Engineer: The target is an acylphosphatase from Lactobacillaceae: MRAVTLQASGRVQGVGFRWATKVAADKCGVNGIVRNLMDGSVFIEAEGEDQRVQVFIDVIKQSPTDFGKVNKLIVNDVEPQNYHNFRITN

The starting nanobody is: QVQLQESGGGLVQAGGSLRLSCTTSGRTSGIILISWFRQAPGEEREFVGAILLRTGKLYYADSVKGRFTISRDNAKNTFYLQMNSLKTEDTAVYYCAALAVQTSGGYRFLVDYWGQGTQVTVSS

Folding the sequences together gives this model.
């Protein structure tokens, strides 16, 4: 079990990025949330098996759609929250 | 649309080897990730491994690391899962899946595509 937070900066709000993040999370089999932050960035919590979480991080780094572009991604390891699905919360 | 077709499944004795194939067709230029999953009767689908197409980076579940290898043949639009040192607990239906960027109505988005699956049975 690995849990991370991601903060993605760039052209990531209003461009379908949160929906693409949910599709990627469901495909990788990770649970958590994604939401917009007031500073224009997107915040993600993701947890699951270590390799699934790493695949998910790598997919987000390469920007999962043409409509979004991640210029900076901050990743922190955190304690699991025990999510049972992946949701868009904002 | 992306189509995926698995093949190469069958019956094999423990300790043996099989190579599964996943042939991709259709709009394959948008594929960003190819994954292998497996599902045994009465169990949830389990991640086996993946390849991230842009970088070639490979990922394996701990249960198969060192025994399974993913590779690709670009000329055939085919991805392989080489399964060595097979155990009875590897018995499952194996699926390949693609995460792809697709366009519809002028919008680009991610779509998750799955093959039909191929049965692998490992006997003791």
């Amino acid at each position: 079990m690995r849990a991370v937070t991601l903060q993605a900066s760039g052209r990531v709000q209003g461009v379908g990025f949160r929906w693409a993040t949910k599709v990627a999370a469901d495909k990788c089999g990770v649970n958590g949330i994604v939401r917009n932050l007031m500073d224009g960035s997107v915040f993600i919590e993701a947890e699951g098996e270590d390799q699934r979480v790493q695949v998910f991080i790598d997919v987000i780094k390469q920007s999962p759609t043409d409509f979004g572009k991640v210029n900076k991604l901050i990743v922190n390891d955190v304690e699991p929250q025990n999510y049972h699905n992946f949701r868009i919360t904002n | 649309q992306v189509q995926l077709q698995e093949s190469g499944g069958g019956l094999v004795q423990a300790g043996g080897s099989l190579r599964l194939s996943c042939t991709t067709s259709g709009r394959t230029s948008g594929i960003i990730l190819i994954s292998w999953f497996r599902q045994a009767p009465g169990e949830e689908r389990e991640f086996v491994g993946a390849i991230l197409l842009r970088t070639g980076k490979l990922y394996y579940a701990d249960s198969v690391k060192g025994r399974f290898t993913i590779s690709r043949d670009n000329a055939k639009n085919t991805f392989y899962l080489q399964m060595n040192s097979l155990k009875t607990e590897d018995t499952a239906v194996y699926y390949c899946a693609a995460l792809a960027v697709q366009t519809s109505g002028g919008y680009r988005f991610l779509v998750d595509y799955w093959g039909q699956g191929t049965q692998v049975t490992v006997s003791s």

Analyst: All structures and binding outcomes here are computed predictions, not measurements.

Engineer: Does I32Y, in the binder's CDR1, cost us anything in binding?

Analyst: Yes, predicted binding falls sharply. I32 only grazes the target's V59, and with tyrosine there the binder has no reliable placement. I infer that the aromatic ring is too bulky for this spot. The starting design remains the parent, meaning the best design so far, on which the next mutant is built.

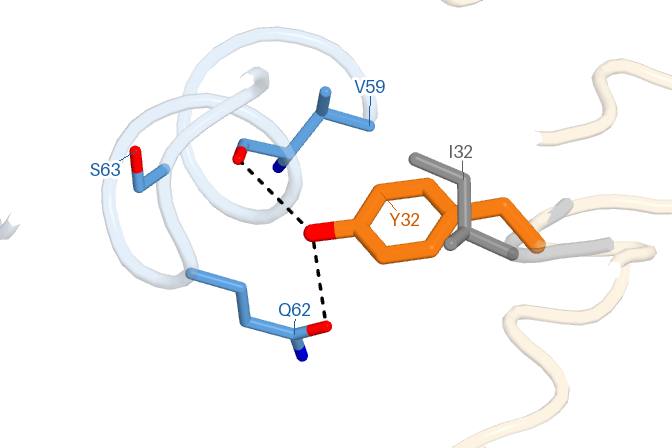
I32Y near target V59, Q62 and S63, with the old side chain in gray, the new one in orange and target residues in blue. Dashes in these pictures mark polar contacts in a single prediction; the text follows the consensus of the predictions, so the two can differ.

Engineer: Does the mutant with K57H in CDR2 and R108Y in CDR3 hold on to the target more tightly?

Analyst: Seemingly not; its modelled grip loosens greatly. In the parent, K57 forms a salt bridge with target D58, while R108 forms one with target D66 and rests against F67. The mutant has no dependable pose. Losing positive charge opposite both acids is a plausible cause, though I cannot divide the blame between the substitutions. Neither is kept.

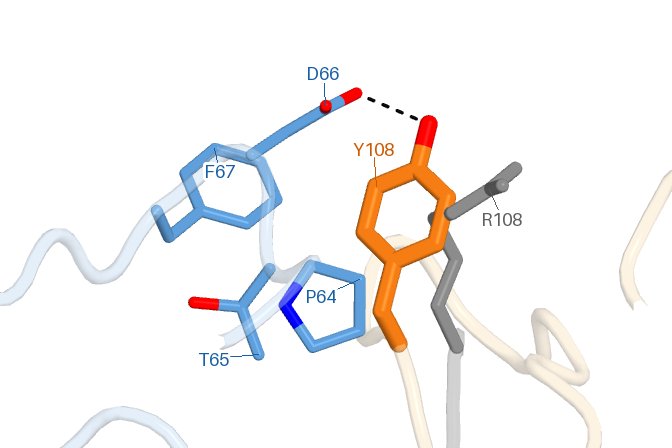
R108Y beside target P64, T65, D66 and F67.

Engineer: Should I expect D112G, in CDR3, to boost binding?

Analyst: Yes, a boost is predicted. D112 lies against target K27, whereas glycine only brushes K27 and V23. The new contacts are elsewhere: binder R45 makes a backbone hydrogen bond with target R52, binder F47 meets target Q51, and binder L52 meets target D58. An acid beside a lysine looks attractive, but removing it may let the whole binder settle more snugly. This mutant becomes the parent.

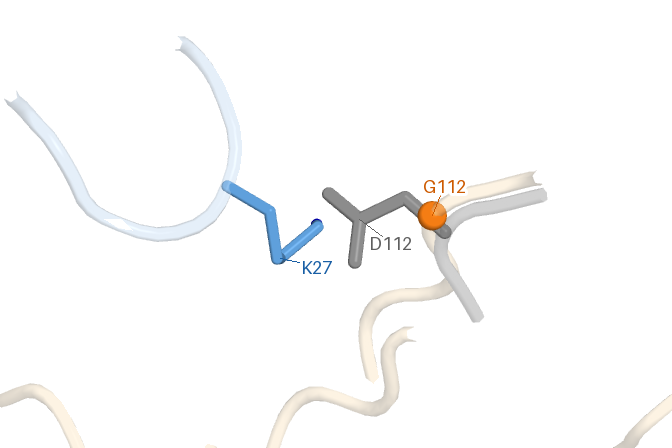
D112G next to target K27.

Engineer: True or false: with L110G in CDR3, the binder no longer binds as well as the parent.

Analyst: True, it is predicted to bind far less well. L110 covers A20, V23 and A24, a nonpolar patch on a target helix, and the glycine mutant finds no convincing position. Glycine has no side chain to bury there and may also make the loop too flexible. Leucine stays.

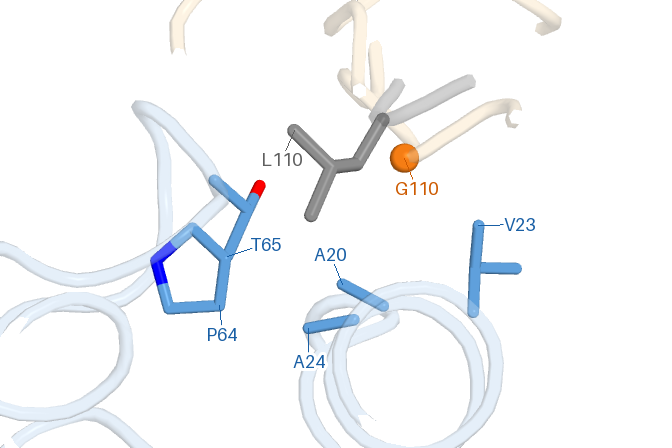
L110G with target A20, V23, A24, P64 and T65.

Engineer: Is Y59P in CDR2, together with L110K, a gain or a loss for binding, in your view?

Analyst: A heavy predicted loss, so both are dropped. Binder Y59 lies across target Q54, V55 and D58 and hydrogen-bonds to D58, while L110 occupies the nonpolar patch. No trustworthy arrangement emerges for the mutant. Proline lacks tyrosine's aromatic ring and hydroxyl and can distort a strand, and lysine brings a charge to a greasy surface. Either or both could be responsible.

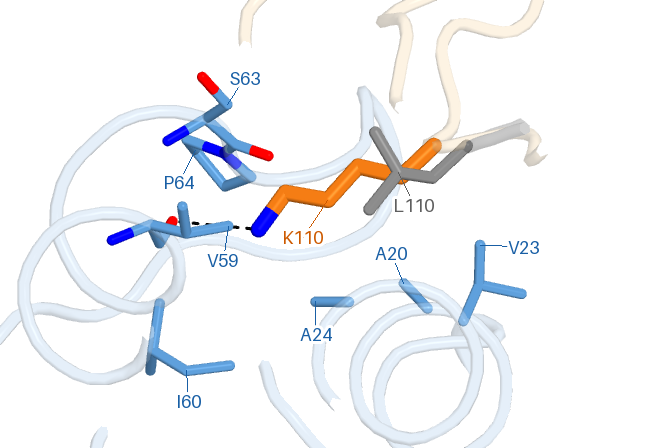
L110K among target residues including A20, V23, A24 and P64.

Engineer: Does F109E, in CDR3, cost us any binding?

Analyst: Yes, computed binding declines. The binder's F109 sits against the target's F67, while glutamate makes no lasting contact. The cause could be the missing aromatic pairing, or a negative charge brought near the target loop that carries D66. The parent is unchanged.

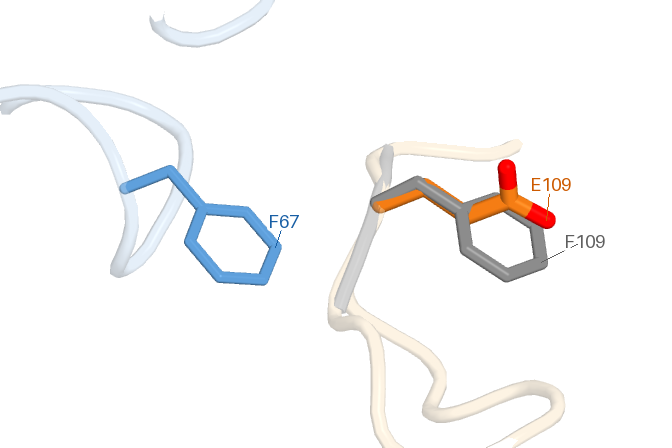
F109E with target F67.

Engineer: Does the K57S mutant grip the target more tightly?

Analyst: Seemingly not; its predicted grip loosens. The salt bridge to target D58 disappears, and the short, neutral serine finds no steady partner. Farther away, binder F109 lets go of target F67, and binder L110 of target V23. This suggests that the charge pair helps steady the wider interface, and K57 is retained.

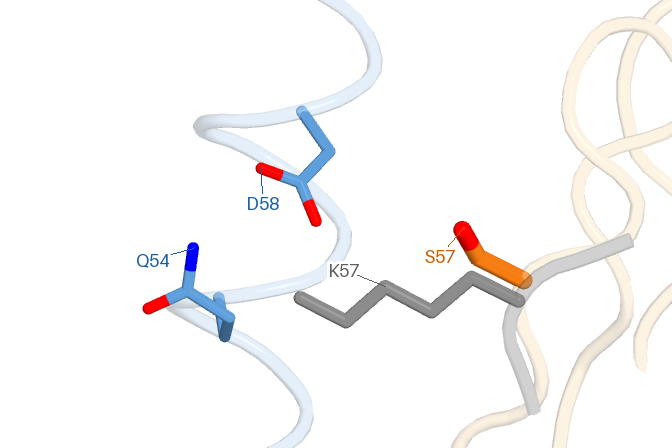
K57S opposite target Q54 and D58.

Engineer: Should I expect a boost from A97G, at the base of CDR3?

Analyst: Yes, the prediction is for better binding. The contacts do not explain it: alanine and glycine both merely skim target K27. Binder F109 even loses its contact with target F67, so that pairing appears dispensable. A97G joins D112G in the parent.

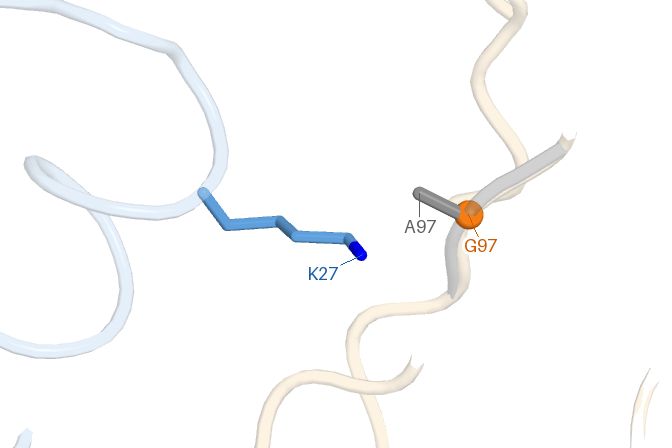
A97G near target K27.

Engineer: True or false: with R54K in CDR2 and V101N in CDR3, the binder no longer binds as well as the parent.

Analyst: False; it is now expected to bind better. Binder position 54 leans on target Q62 as either arginine or lysine. V101 rests on target D66, whereas N101 hydrogen-bonds to the backbone of target P64, and binder I32 also comes to lie against P64. An amide suits an exposed loop backbone, which could explain the gain, but neither substitution appears alone, so the credit belongs to the pair. Both carry forward.

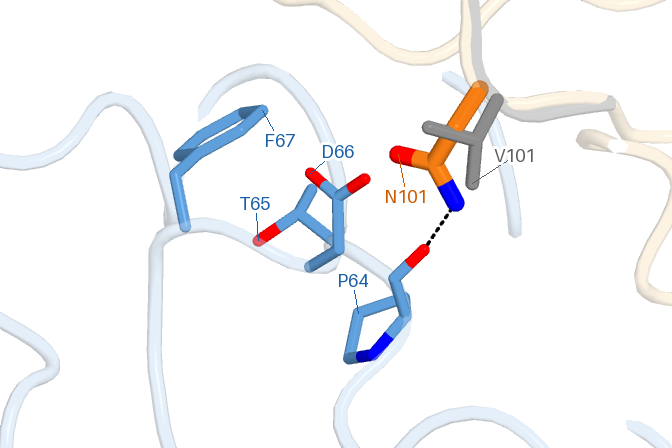
V101N alongside target P64, T65, D66 and F67.

Engineer: Would you call S35L in CDR1, with Y113N in CDR3, a gain or a loss?

Analyst: Seemingly neither; predicted binding is a wash. L35 presses on target K27, which serine hardly reaches, and binder position 113 keeps its backbone hydrogen bond with K27 despite the new side chain. Binder L33 and F37 also pick up target V59 and R52, respectively. More contact does not necessarily make a better design, and the parent stays as it is.

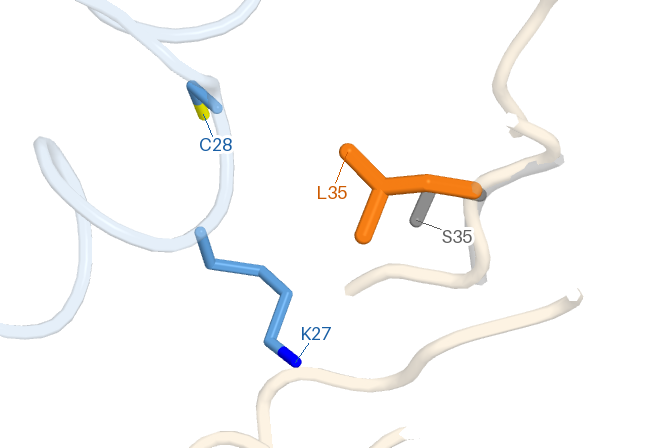
S35L beside target K27 and C28.

Engineer: Do Y59I and N101P together cost us anything?

Analyst: Yes, a great deal of predicted binding is lost, and the mutant cannot be placed with confidence. Isoleucine cannot reproduce Y59's hydrogen bond to target D58 or its broad cover of Q54 and V55. Proline cannot donate N101's hydrogen bond to the target's P64 backbone, and it constrains CDR3. Which matters more is unresolved, and neither is adopted.

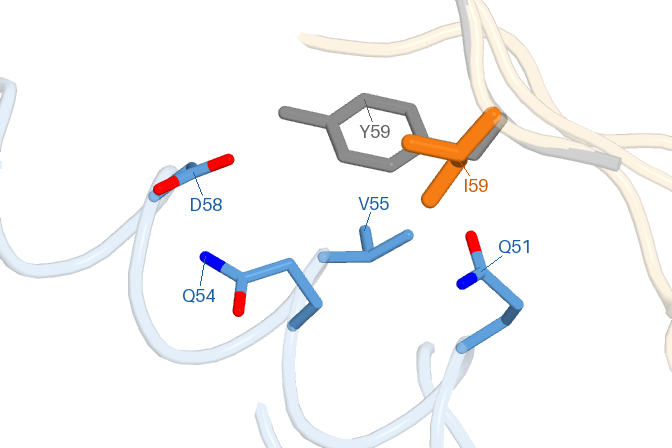
Y59I laid onto the parent's pose, with target Q51, Q54, V55 and D58.

Engineer: Does the mutant with L99E, in CDR3, hold on more tightly?

Analyst: Seemingly not; its modelled hold is far weaker. L99 nestles against target V23, A24 and K27, while the glutamate mutant has no reliable pose. The lysine might seem to invite an acid, but valine, alanine and the lysine's hydrocarbon stem make a largely nonpolar surface, where burying a charge is probably costly. The parent keeps L99.

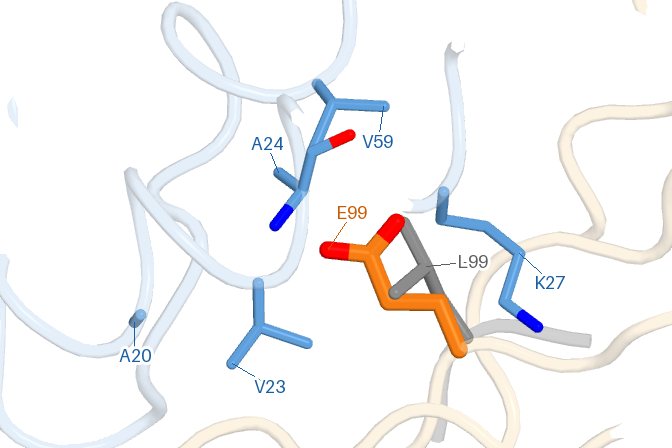
L99E with target A20, V23, A24, K27 and V59.

Engineer: Should I expect L99Q to boost binding?

Analyst: No, expect a steep decline. Again, leucine's contacts with target V23, A24 and K27 give way to an uncertain placement. Glutamine is neutral, so charge alone cannot explain both results. The likelier reading is that this site needs leucine's nonpolar character and shape, and leucine stays.

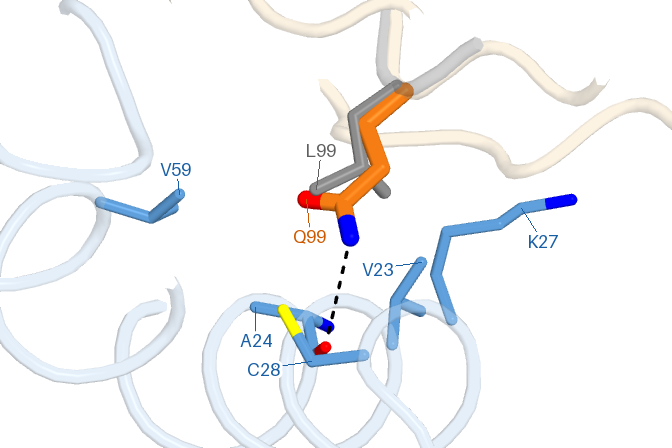
L99Q with target V23, A24, K27, C28 and V59.

Engineer: True or false: with T103V in CDR3, the binder binds less well than the parent.

Analyst: False; it is predicted to bind about as well. Neither threonine nor valine stays in touch with the target, so exchanging a hydroxyl for a methyl group presumably leaves the interface alone. The substitution is not carried forward.

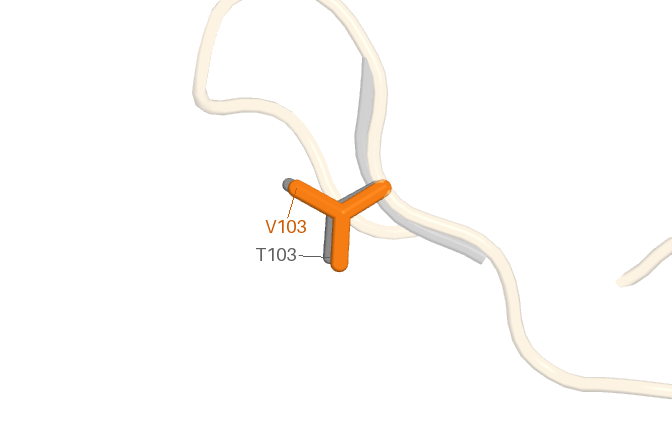
T103V, with no target residue near enough to be drawn.

Engineer: Is R108K a gain or a loss, in your view?

Analyst: Seemingly neither; computed binding is about the same. Lysine still lies against target F67 but lacks arginine's salt bridge to target D66. That bridge therefore looks less important than the one from binder K57 to target D58. Lysine is still long and positive, though, so this does not clear the earlier R108Y of blame. The parent keeps R108.

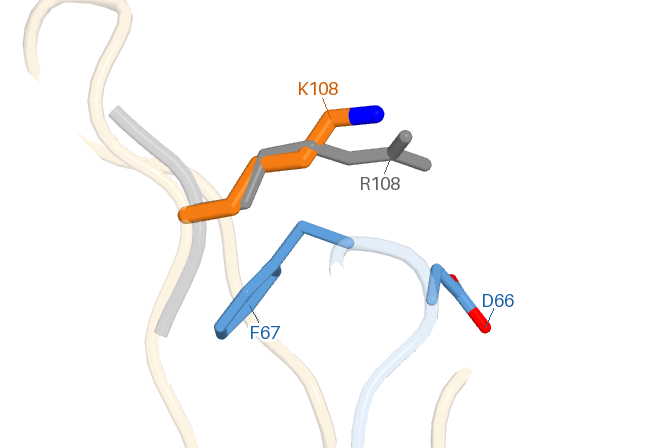
R108K next to target D66 and F67.

Engineer: Does L110V cost us anything in binding?

Analyst: Yes, predicted binding drops. Valine keeps leucine's contacts with target A20 and V23 and adds T65, but target P64 loses both its packing with binder I32 and its hydrogen bond from binder N101. The shorter side chain may reach the patch only by shifting the surrounding loops. It is not kept.

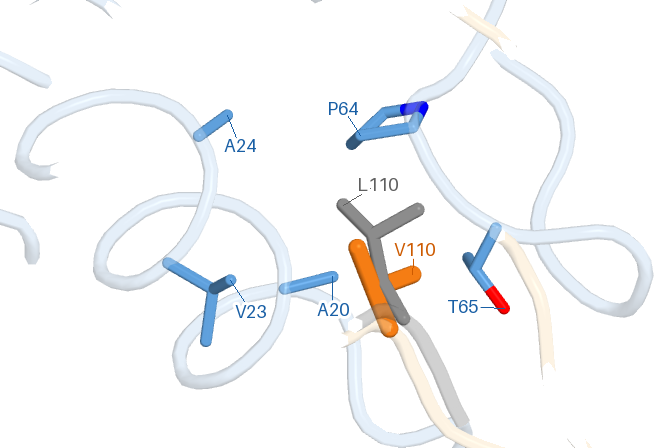
L110V near target A20, V23, A24, P64 and T65.

Engineer: Does the L110R mutant hold the target more tightly?

Analyst: Seemingly not; its predicted grip loosens, so it is set aside. Arginine still lies on target A20 and V23 and adds a hydrogen bond to the A20 backbone. As with valine, however, binder I32 and N101 lose target P64. I infer that leucine's size and shape let it fill the patch while leaving those other contacts in place.

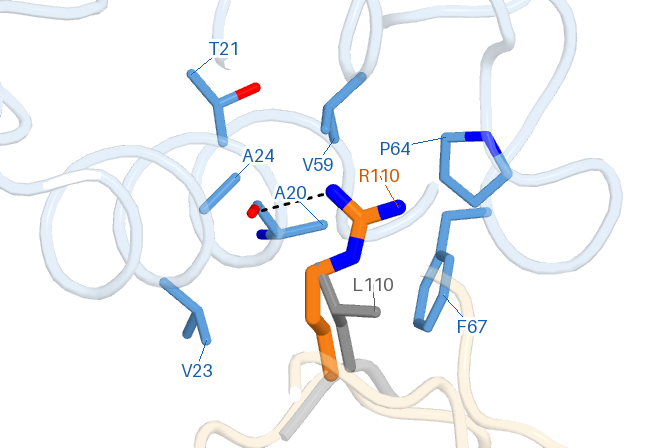
L110R among target residues including A20, V23, A24 and P64.

Engineer: Which design ranks best overall?

Analyst: The one carrying R54K, A97G, V101N and D112G. It is predicted to bind far better than the start, and its interface is modelled with confidence. Its sequence is: QVQLQESGGGLVQAGGSLRLSCTTSGRTSGIILISWFRQAPGEEREFVGAILLKTGKLYYADSVKGRFTISRDNAKNTFYLQMNSLKTEDTAVYYCGALANQTSGGYRFLVGYWGQGTQVTVSS

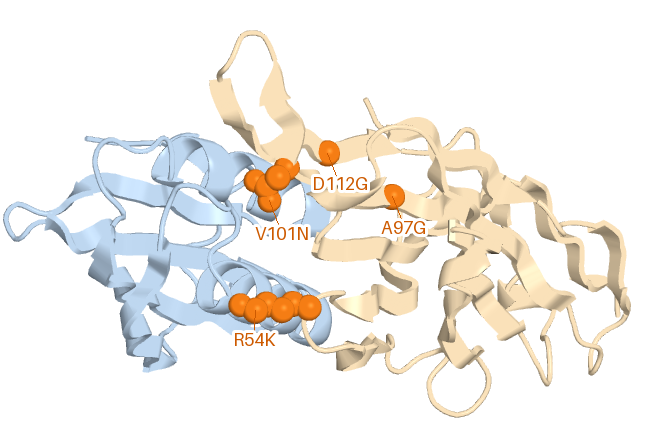
The whole final complex, with the target in pale blue, the binder in pale orange and side chains that differ from the start as orange spheres.

Engineer: What does this target want from a binder?

Analyst: The predictions favor leucines at binder positions 99 and 110, covering the target helix face formed by A20, V23, A24 and K27. On the other helix, they favor a positive K57 paired with target D58. Binder Y59 adds an aromatic ring and a hydrogen bond there, although its replacements come only alongside other substitutions. Nonpolar L33, F47 and L52 on the binder extend that contact.

At the target's loop, the favored design has N101 hydrogen-bonding to the P64 backbone, I32 resting on that proline, and a long positive side chain at 108 against F67, where arginine and lysine fare similarly. N101 shares its credit with K54. Glycine is favored at binder positions 97 and 112, despite scarcely touching the target.

The predictions argue against glutamate or glutamine at binder position 99, glycine, valine or arginine at 110, a bulky tyrosine at 32, an acid at 109, and giving up the lysine at 57.